Student: What is the target, and where is its site?

Tutor: It is a LysR family transcriptional regulator from the Terrabacteria group, possibly just one domain. The site combines helices and loops near both ends of the chain.

Student: The target sequence is: MAPDLRAIPRRELVTLLAYAEAGSHKAAAHRLGISESACRQRISQLMRRVGSRNAAQAVWRLRQHLEAEPQLV

The starting binder, a nanobody numbered sequentially along its chain, is: QVQLVESGGGSVQAGGSLRLSCAASGQTDDIYIMGWFRQAPGKEREGVAALYTLFGITYYADSVKGRFTVSLDNAKNTVYLQMNSLKPEDTALYYCAAADVLDRRVLNPSVYDYWGQGTQVTVSA

Computed backbone of the complex, before any changes:
């Protein structure tokens, strides 16, 4: 599934990456200064946009999509 | 708003090296992509190198692969372009650019919202 990268809200992407780095929703939420439920909600919304079953798969799909050769002008 | 200031341009002989710097200030938390572009007299502005700030993934134009390296110092909000094995055809005005959207067209200038003033690089034979 090829997500519309320009439609991804920054808060969802930053939250997913904070979760991947911190290892838990609680730790990621603490780093971001948001509630744990907001953290889970943002990650769930991004997972739906990229069609992933979990957060690890969402990170993997986004990296794979971004690592493809850039489109020409 | 984001402000970009380039530095490090100059004149070198072919085979030489230069390192360009681009200091970003303002609302830099909103920046997803930083890139280097160049424009020689009579030519269109072309993408040279780009970097996704959140992922650390880099891209290069074919003409500079293996010679140029783009990197980011997050603590200083500064992107660098290390230019080695310079050729006269690298002579151009070099621009730093930043985008506040995530897009795969990282060497396309239309993706970028913020631009520096440019720094001149001149490579003599």
């Amino acid at each position: 599934m090829a997500p519309d990268l320009r439609a991804i809200p920054r808060r969802e992407l930053v939250t997913l990456l904070a979760y991947a780095e911190a290892g838990s929703h609680k730790a990621a939420a603490h780093r971001l200064g948001i509630s744990e439920s907001a953290c889970r909600q943002r990650i769930s919304q991004l997972m739906r946009r990229v069609g992933s079953r979990n957060a690890a798969q969402a990170v993997w799909r986004l990296r794979q999509h971004l690592e493809a050769e850039p489109q020409l002008v | 708003q984001v402000q970009l200031v380039e530095s490090g341009g100059g004149s070198v002989q072919a085979g030489g090296s230069l390192r360009l710097s681009c200091a970003a200030s303002g609302q830099t938390d909103d920046i997803y992509i930083m890139g280097w572009f160049r424009q020689a007299p009579g030519k269109e502005r072309e993408g040279v190198a780009a970097l996704y700030t959140l992922f650390g993934i880099t891209y290069y134009a074919d003409s500079v692969k293996g010679r140029f390296t783009v990197s980011l110092d997050n603590a200083k909000n500064t992107v660098y372009l290390q230019m080695n094995s310079l050729k006269p055809e690298d002579t151009a005005l070099y621009y730093c650019a930043a985008a506040d959207v995530l897009d795969r067209r990282v060497l396309n200038p239309s993706v970028y919202d913020y631009w520096g003033q440019g720094t001149q690089v001149t490579v003599s034979a």

How is each mutant judged?

Tutor: Against the template, the best binder so far. All structures and outcomes here are computed, not measured.

Student: What is the expected effect of Arg104Thr, in the binder's CDR3?

Tutor: Essentially no change in binding is expected. Neither version has a reliably modelled position on the target, so contacts cannot be compared. The starting binder remains the template.

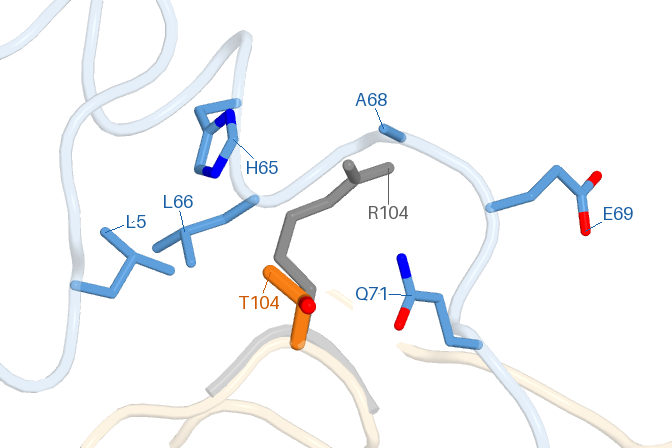
Arg104Thr near target Leu5, His65 and Gln71, with the old side chain gray, the new one orange and target residues blue. In every panel, a dashed line is a polar contact in that particular model; the text goes by what most predictions agree on, which may be fewer bonds.

Student: Is Ile57Lys+Arg104Ile, in CDR2 and CDR3, worth it?

Tutor: Probably not; binding is predicted to fall. One substitution adds a positive charge and the other removes one, but with both poses uncertain, neither can be blamed.

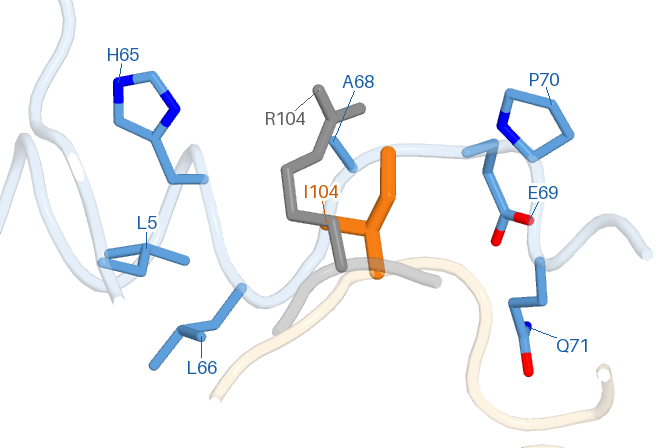
Arg104Ile near target Leu5, His65, Leu66 and Gln71.

Student: Does Asp30Thr+Tyr32Phe, in CDR1, keep, gain or lose binding?

Tutor: It is predicted to gain, and becomes the template. A credible pose emerges, with Phe32 against target Arg10 and Leu13, and Thr30 grazing Arg10. Dropping the tyrosine hydroxyl may suit that leucine and arginine's hydrocarbon stem, though the two substitutions cannot be credited separately.

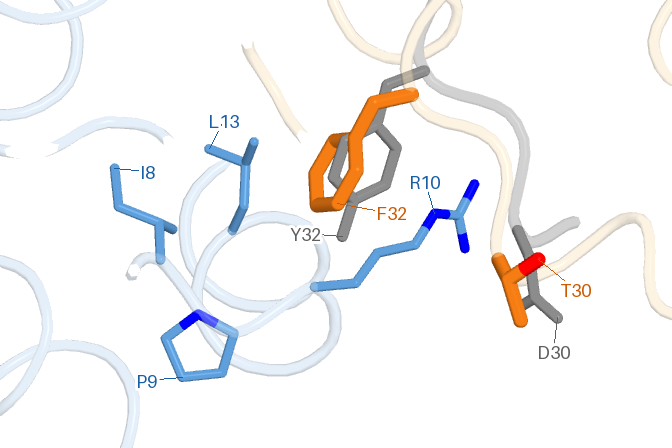
Asp30Thr+Tyr32Phe beside target Ile8, Pro9, Arg10 and Leu13.

Student: Is Arg104Ile alone at least as good as this template?

Tutor: Yes, it is predicted to match it, so the template stays. Arg104 rests against target Leu5 and His65, whereas isoleucine only brushes these and their neighbours. Binder Leu107 and Asn108 gain contact with target Leu72 and Val73, perhaps offsetting hydrogen bonds lost by binder Phe55 and Tyr59.

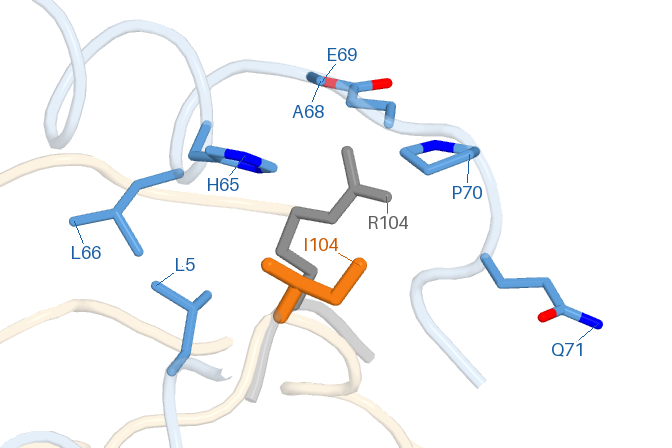
Arg104Ile beside target Leu5, His65, Leu66 and Gln71.

Student: Does Ile31Leu+Phe55Val, in CDR1 and CDR2, bind more tightly or more loosely?

Tutor: Far more loosely, by prediction, and the pose becomes unreliable. In the template, Ile31's backbone hydrogen-bonds to target Arg10. Phe55 lies against target Leu13, Arg63 and Leu66, its backbone bonding to Arg63. Valine is plausibly too small to cover that patch, but Leu31 may contribute.

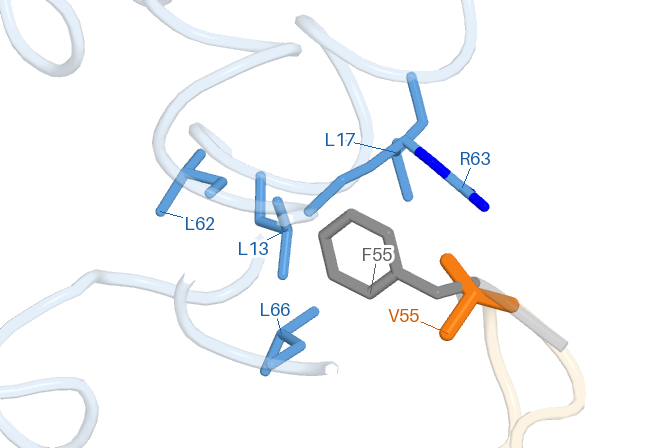
Phe55Val among target Leu13, Leu17, Leu62, Arg63 and Leu66.

Student: What should Asp29Glu, in CDR1, do to binding?

Tutor: Little effect is expected. Asp29's backbone hydrogen bond to target Arg10 gives way to a faint contact with Val14. Binder Leu54 and Phe55 leave target Leu13, and Phe55 loses its hydrogen bond, while Phe32, Phe55 and Tyr59 find new contacts. These seem to balance, and the template stays.

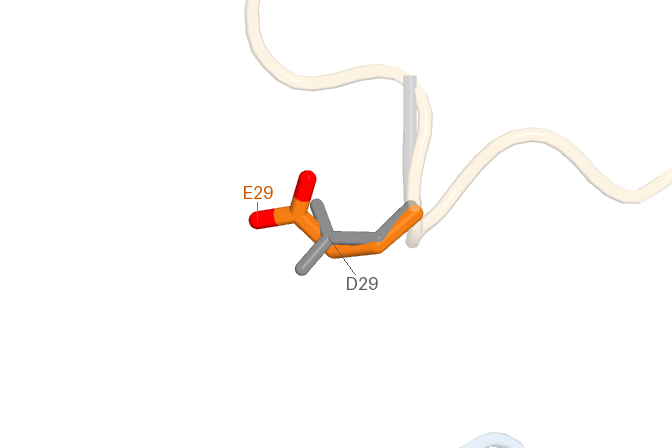
Asp29Glu, with the old binder laid onto the new pose and no target residue near enough to draw.

Student: Is Asp103Gln, in CDR3, worthwhile?

Tutor: Not for binding; no change is expected. Aspartate only skims target Arg6, while glutamine settles against it, as does binder Val101. Binder Arg105 also stops crowding that like charge. These apparent gains leave the template unbeaten, perhaps because a favourable negative charge goes too.

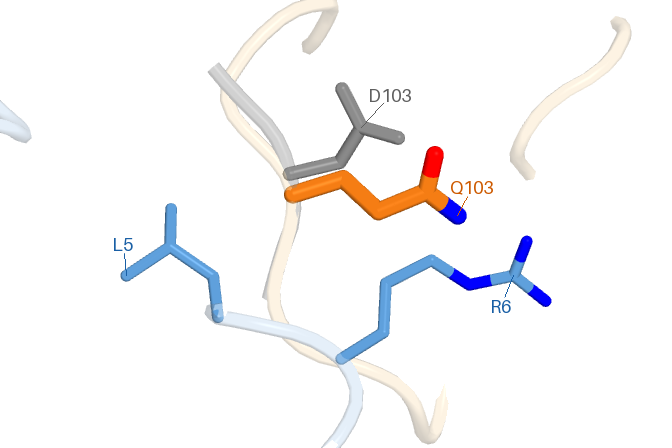
Asp103Gln beside target Leu5 and Arg6.

Student: Would Asp29Tyr+Tyr52Leu, in CDR1 and CDR2, keep, gain or lose binding?

Tutor: It is predicted to lose binding. The template has Asp29's backbone bonded to target Arg10 and Tyr52 against target Leu66, whereas the mutant cannot be placed dependably. Either substitution could be responsible.

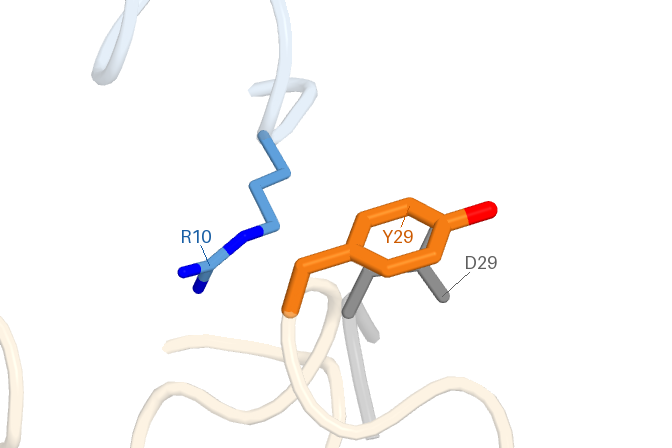
Asp29Tyr beside target Arg10.

Student: Does Tyr52Trp at least equal the template?

Tutor: No, it is predicted to fall far short. Tyrosine's contact with target Leu66 gives way to an uncertain pose. Tryptophan is also aromatic, so its larger double ring or missing hydroxyl may be the problem.

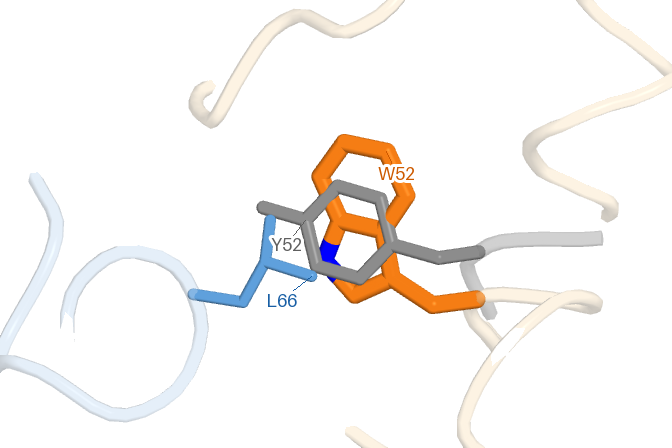
Tyr52Trp beside target Leu66.

Student: Is Val101Trp, in CDR3, tighter or looser?

Tutor: Neither; predicted binding is about the same, and the template stays. Valine hardly reaches target Arg6, while tryptophan lies against it, a common pairing. Binder Asn108 gains target Val73, but binder Tyr59 loses a hydrogen bond to target Ala68's backbone, possibly cancelling the benefit.

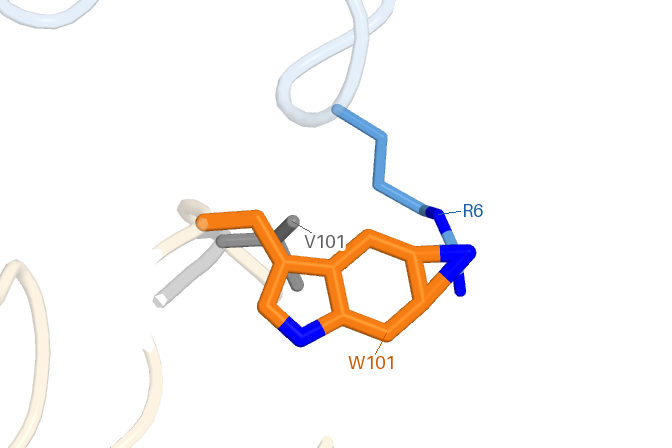
Val101Trp beside target Arg6.

Student: What is expected of Thr30Gln, in CDR1?

Tutor: No real effect on predicted binding. Both side chains only graze target Arg10, so the extra length seems to add nothing. Thr30 stays.

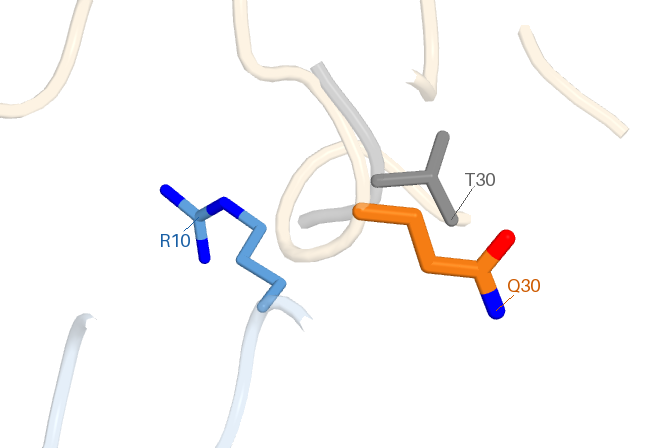
Thr30Gln beside target Arg10.

Student: Is Thr53Val, in CDR2, worth making?

Tutor: Probably, yes. A gain in binding is predicted, and this becomes the template. Threonine has no steady target contact, and valine just brushes target Arg10, which hardly explains the gain. Replacing a hydroxyl with a methyl might help settle the loop.

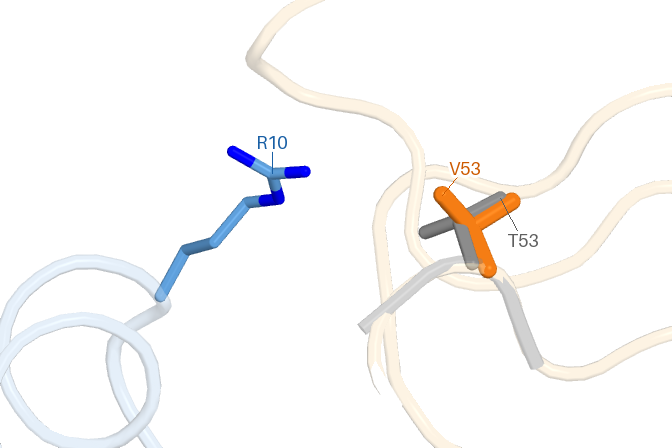
Thr53Val beside target Arg10.

Student: Does Asp29Gly+Thr30Ser keep, gain or lose binding?

Tutor: A loss is predicted. Position 29 keeps its backbone hydrogen bond to target Arg10, and position 30 its light touch, so contacts do not explain it. Smaller residues may leave CDR1 too flexible.

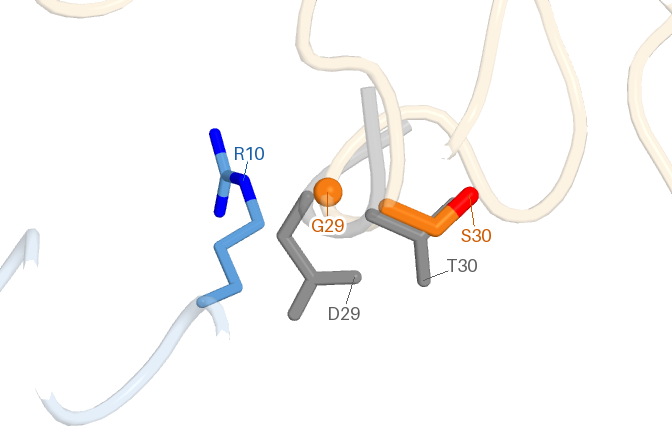
Asp29Gly+Thr30Ser beside target Arg10.

Student: Does Tyr59Thr, in CDR2, reach the template's level?

Tutor: Yes, it is predicted to surpass it, and is carried forward. Tyrosine hydrogen-bonds to the backbone of target Leu66, Glu67 and Ala68, and leans on Glu67, Ala68 and Pro70. Threonine keeps only Pro70. Fewer contacts cannot explain a gain, though a smaller side chain might let the surfaces fit more comfortably.

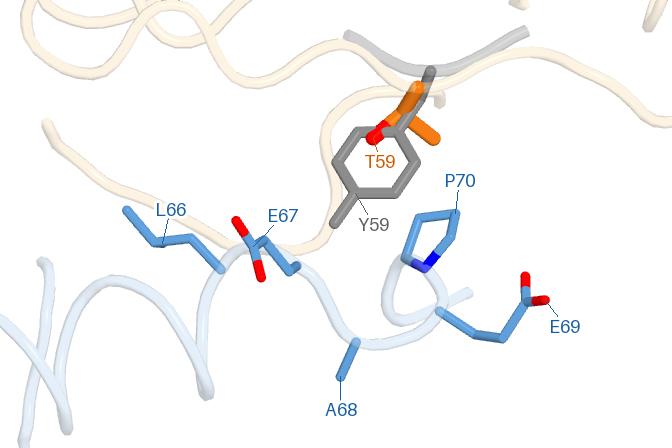
Tyr59Thr beside target Leu66, Glu67, Ala68 and Pro70.

Student: Does Tyr52Trp+Asn108Ala, in CDR2 and CDR3, bind more tightly or more loosely?

Tutor: Much more loosely, the prediction says. Trp52 still meets target Leu66, and position 108 trades a faint contact with target Leu72 for one with Val73. However, binder Leu102 loses target Leu66 and its backbone pairing with Arg6, and binder Arg104 loses its pairing with target Gln71. Given its earlier result alone, tryptophan is the likelier cause, perhaps by displacing CDR3.

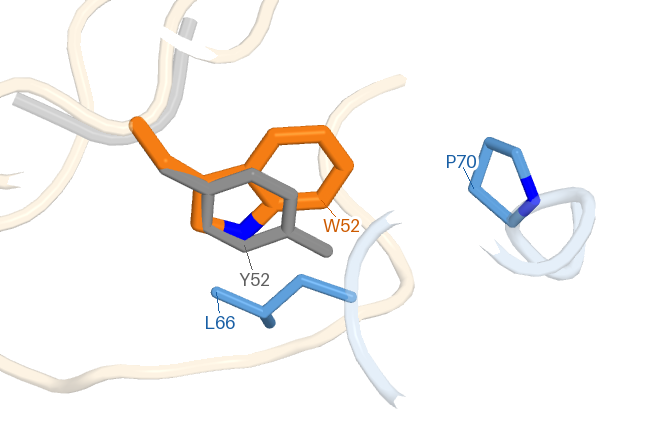
Tyr52Trp beside target Leu66 and Pro70.

Student: What is the expected effect of Ile57His, in CDR2?

Tutor: It is expected to diminish binding greatly. Isoleucine nestles against target Arg63, Leu66 and Glu67, while histidine leaves no trustworthy pose. A flat, polar ring probably fits poorly against the leucine and the hydrocarbon parts of its charged neighbours.

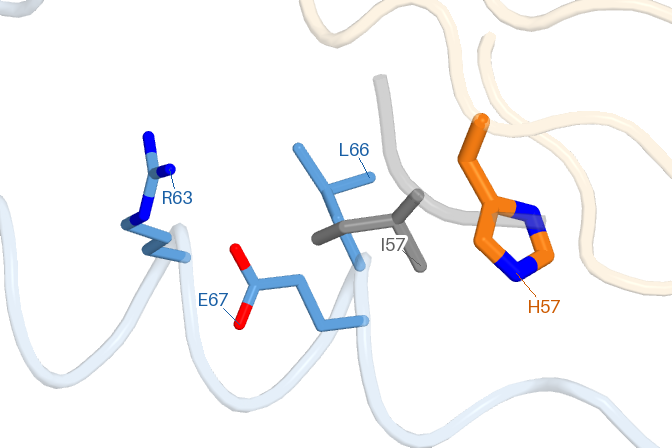
Ile57His beside target Arg63, Leu66 and Glu67.

Student: Which binder is best overall?

Tutor: The one carrying Asp30Thr+Tyr32Phe+Thr53Val+Tyr59Thr. It is predicted to bind far better than the start, with a confidently modelled interface. Its sequence is: QVQLVESGGGSVQAGGSLRLSCAASGQTDTIFIMGWFRQAPGKEREGVAALYVLFGITTYADSVKGRFTVSLDNAKNTVYLQMNSLKPEDTALYYCAAADVLDRRVLNPSVYDYWGQGTQVTVSA

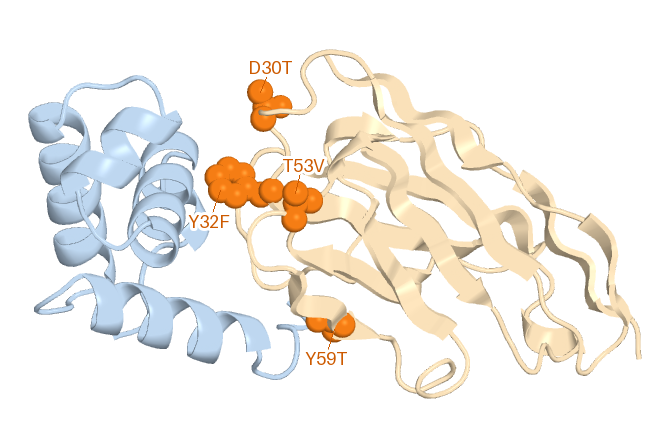
The final complex, with the target pale blue, the binder pale orange and side chains differing from the start as orange spheres.

Student: What does this target want from a binder?

Tutor: The predictions favor hydrophobic coverage of its leucine-rich helices. Binder Phe55 spans target Leu13, Leu17, Leu62, Arg63 and Leu66, while binder Tyr52, Ile57 and Leu102 also meet Leu66. Binder Phe32 and Leu54 cover target Arg10 and Leu13. Valine is preferred to threonine at binder position 53, and threonine to tyrosine at 59.

Backbone hydrogen bonds border this core, from binder Asp29 and Ile31 to target Arg10, Leu102 to Arg6, and Arg104 to Gln71. Binder Asp103 forms a salt bridge with target Arg6, although positions 101, 103 and 104 all tolerate substitution on an earlier template.

The predictions argue most clearly against tryptophan at binder position 52 and histidine at 57. Shrinking Phe55, or positions 29 and 30, also looks risky, though that evidence comes only from paired substitutions.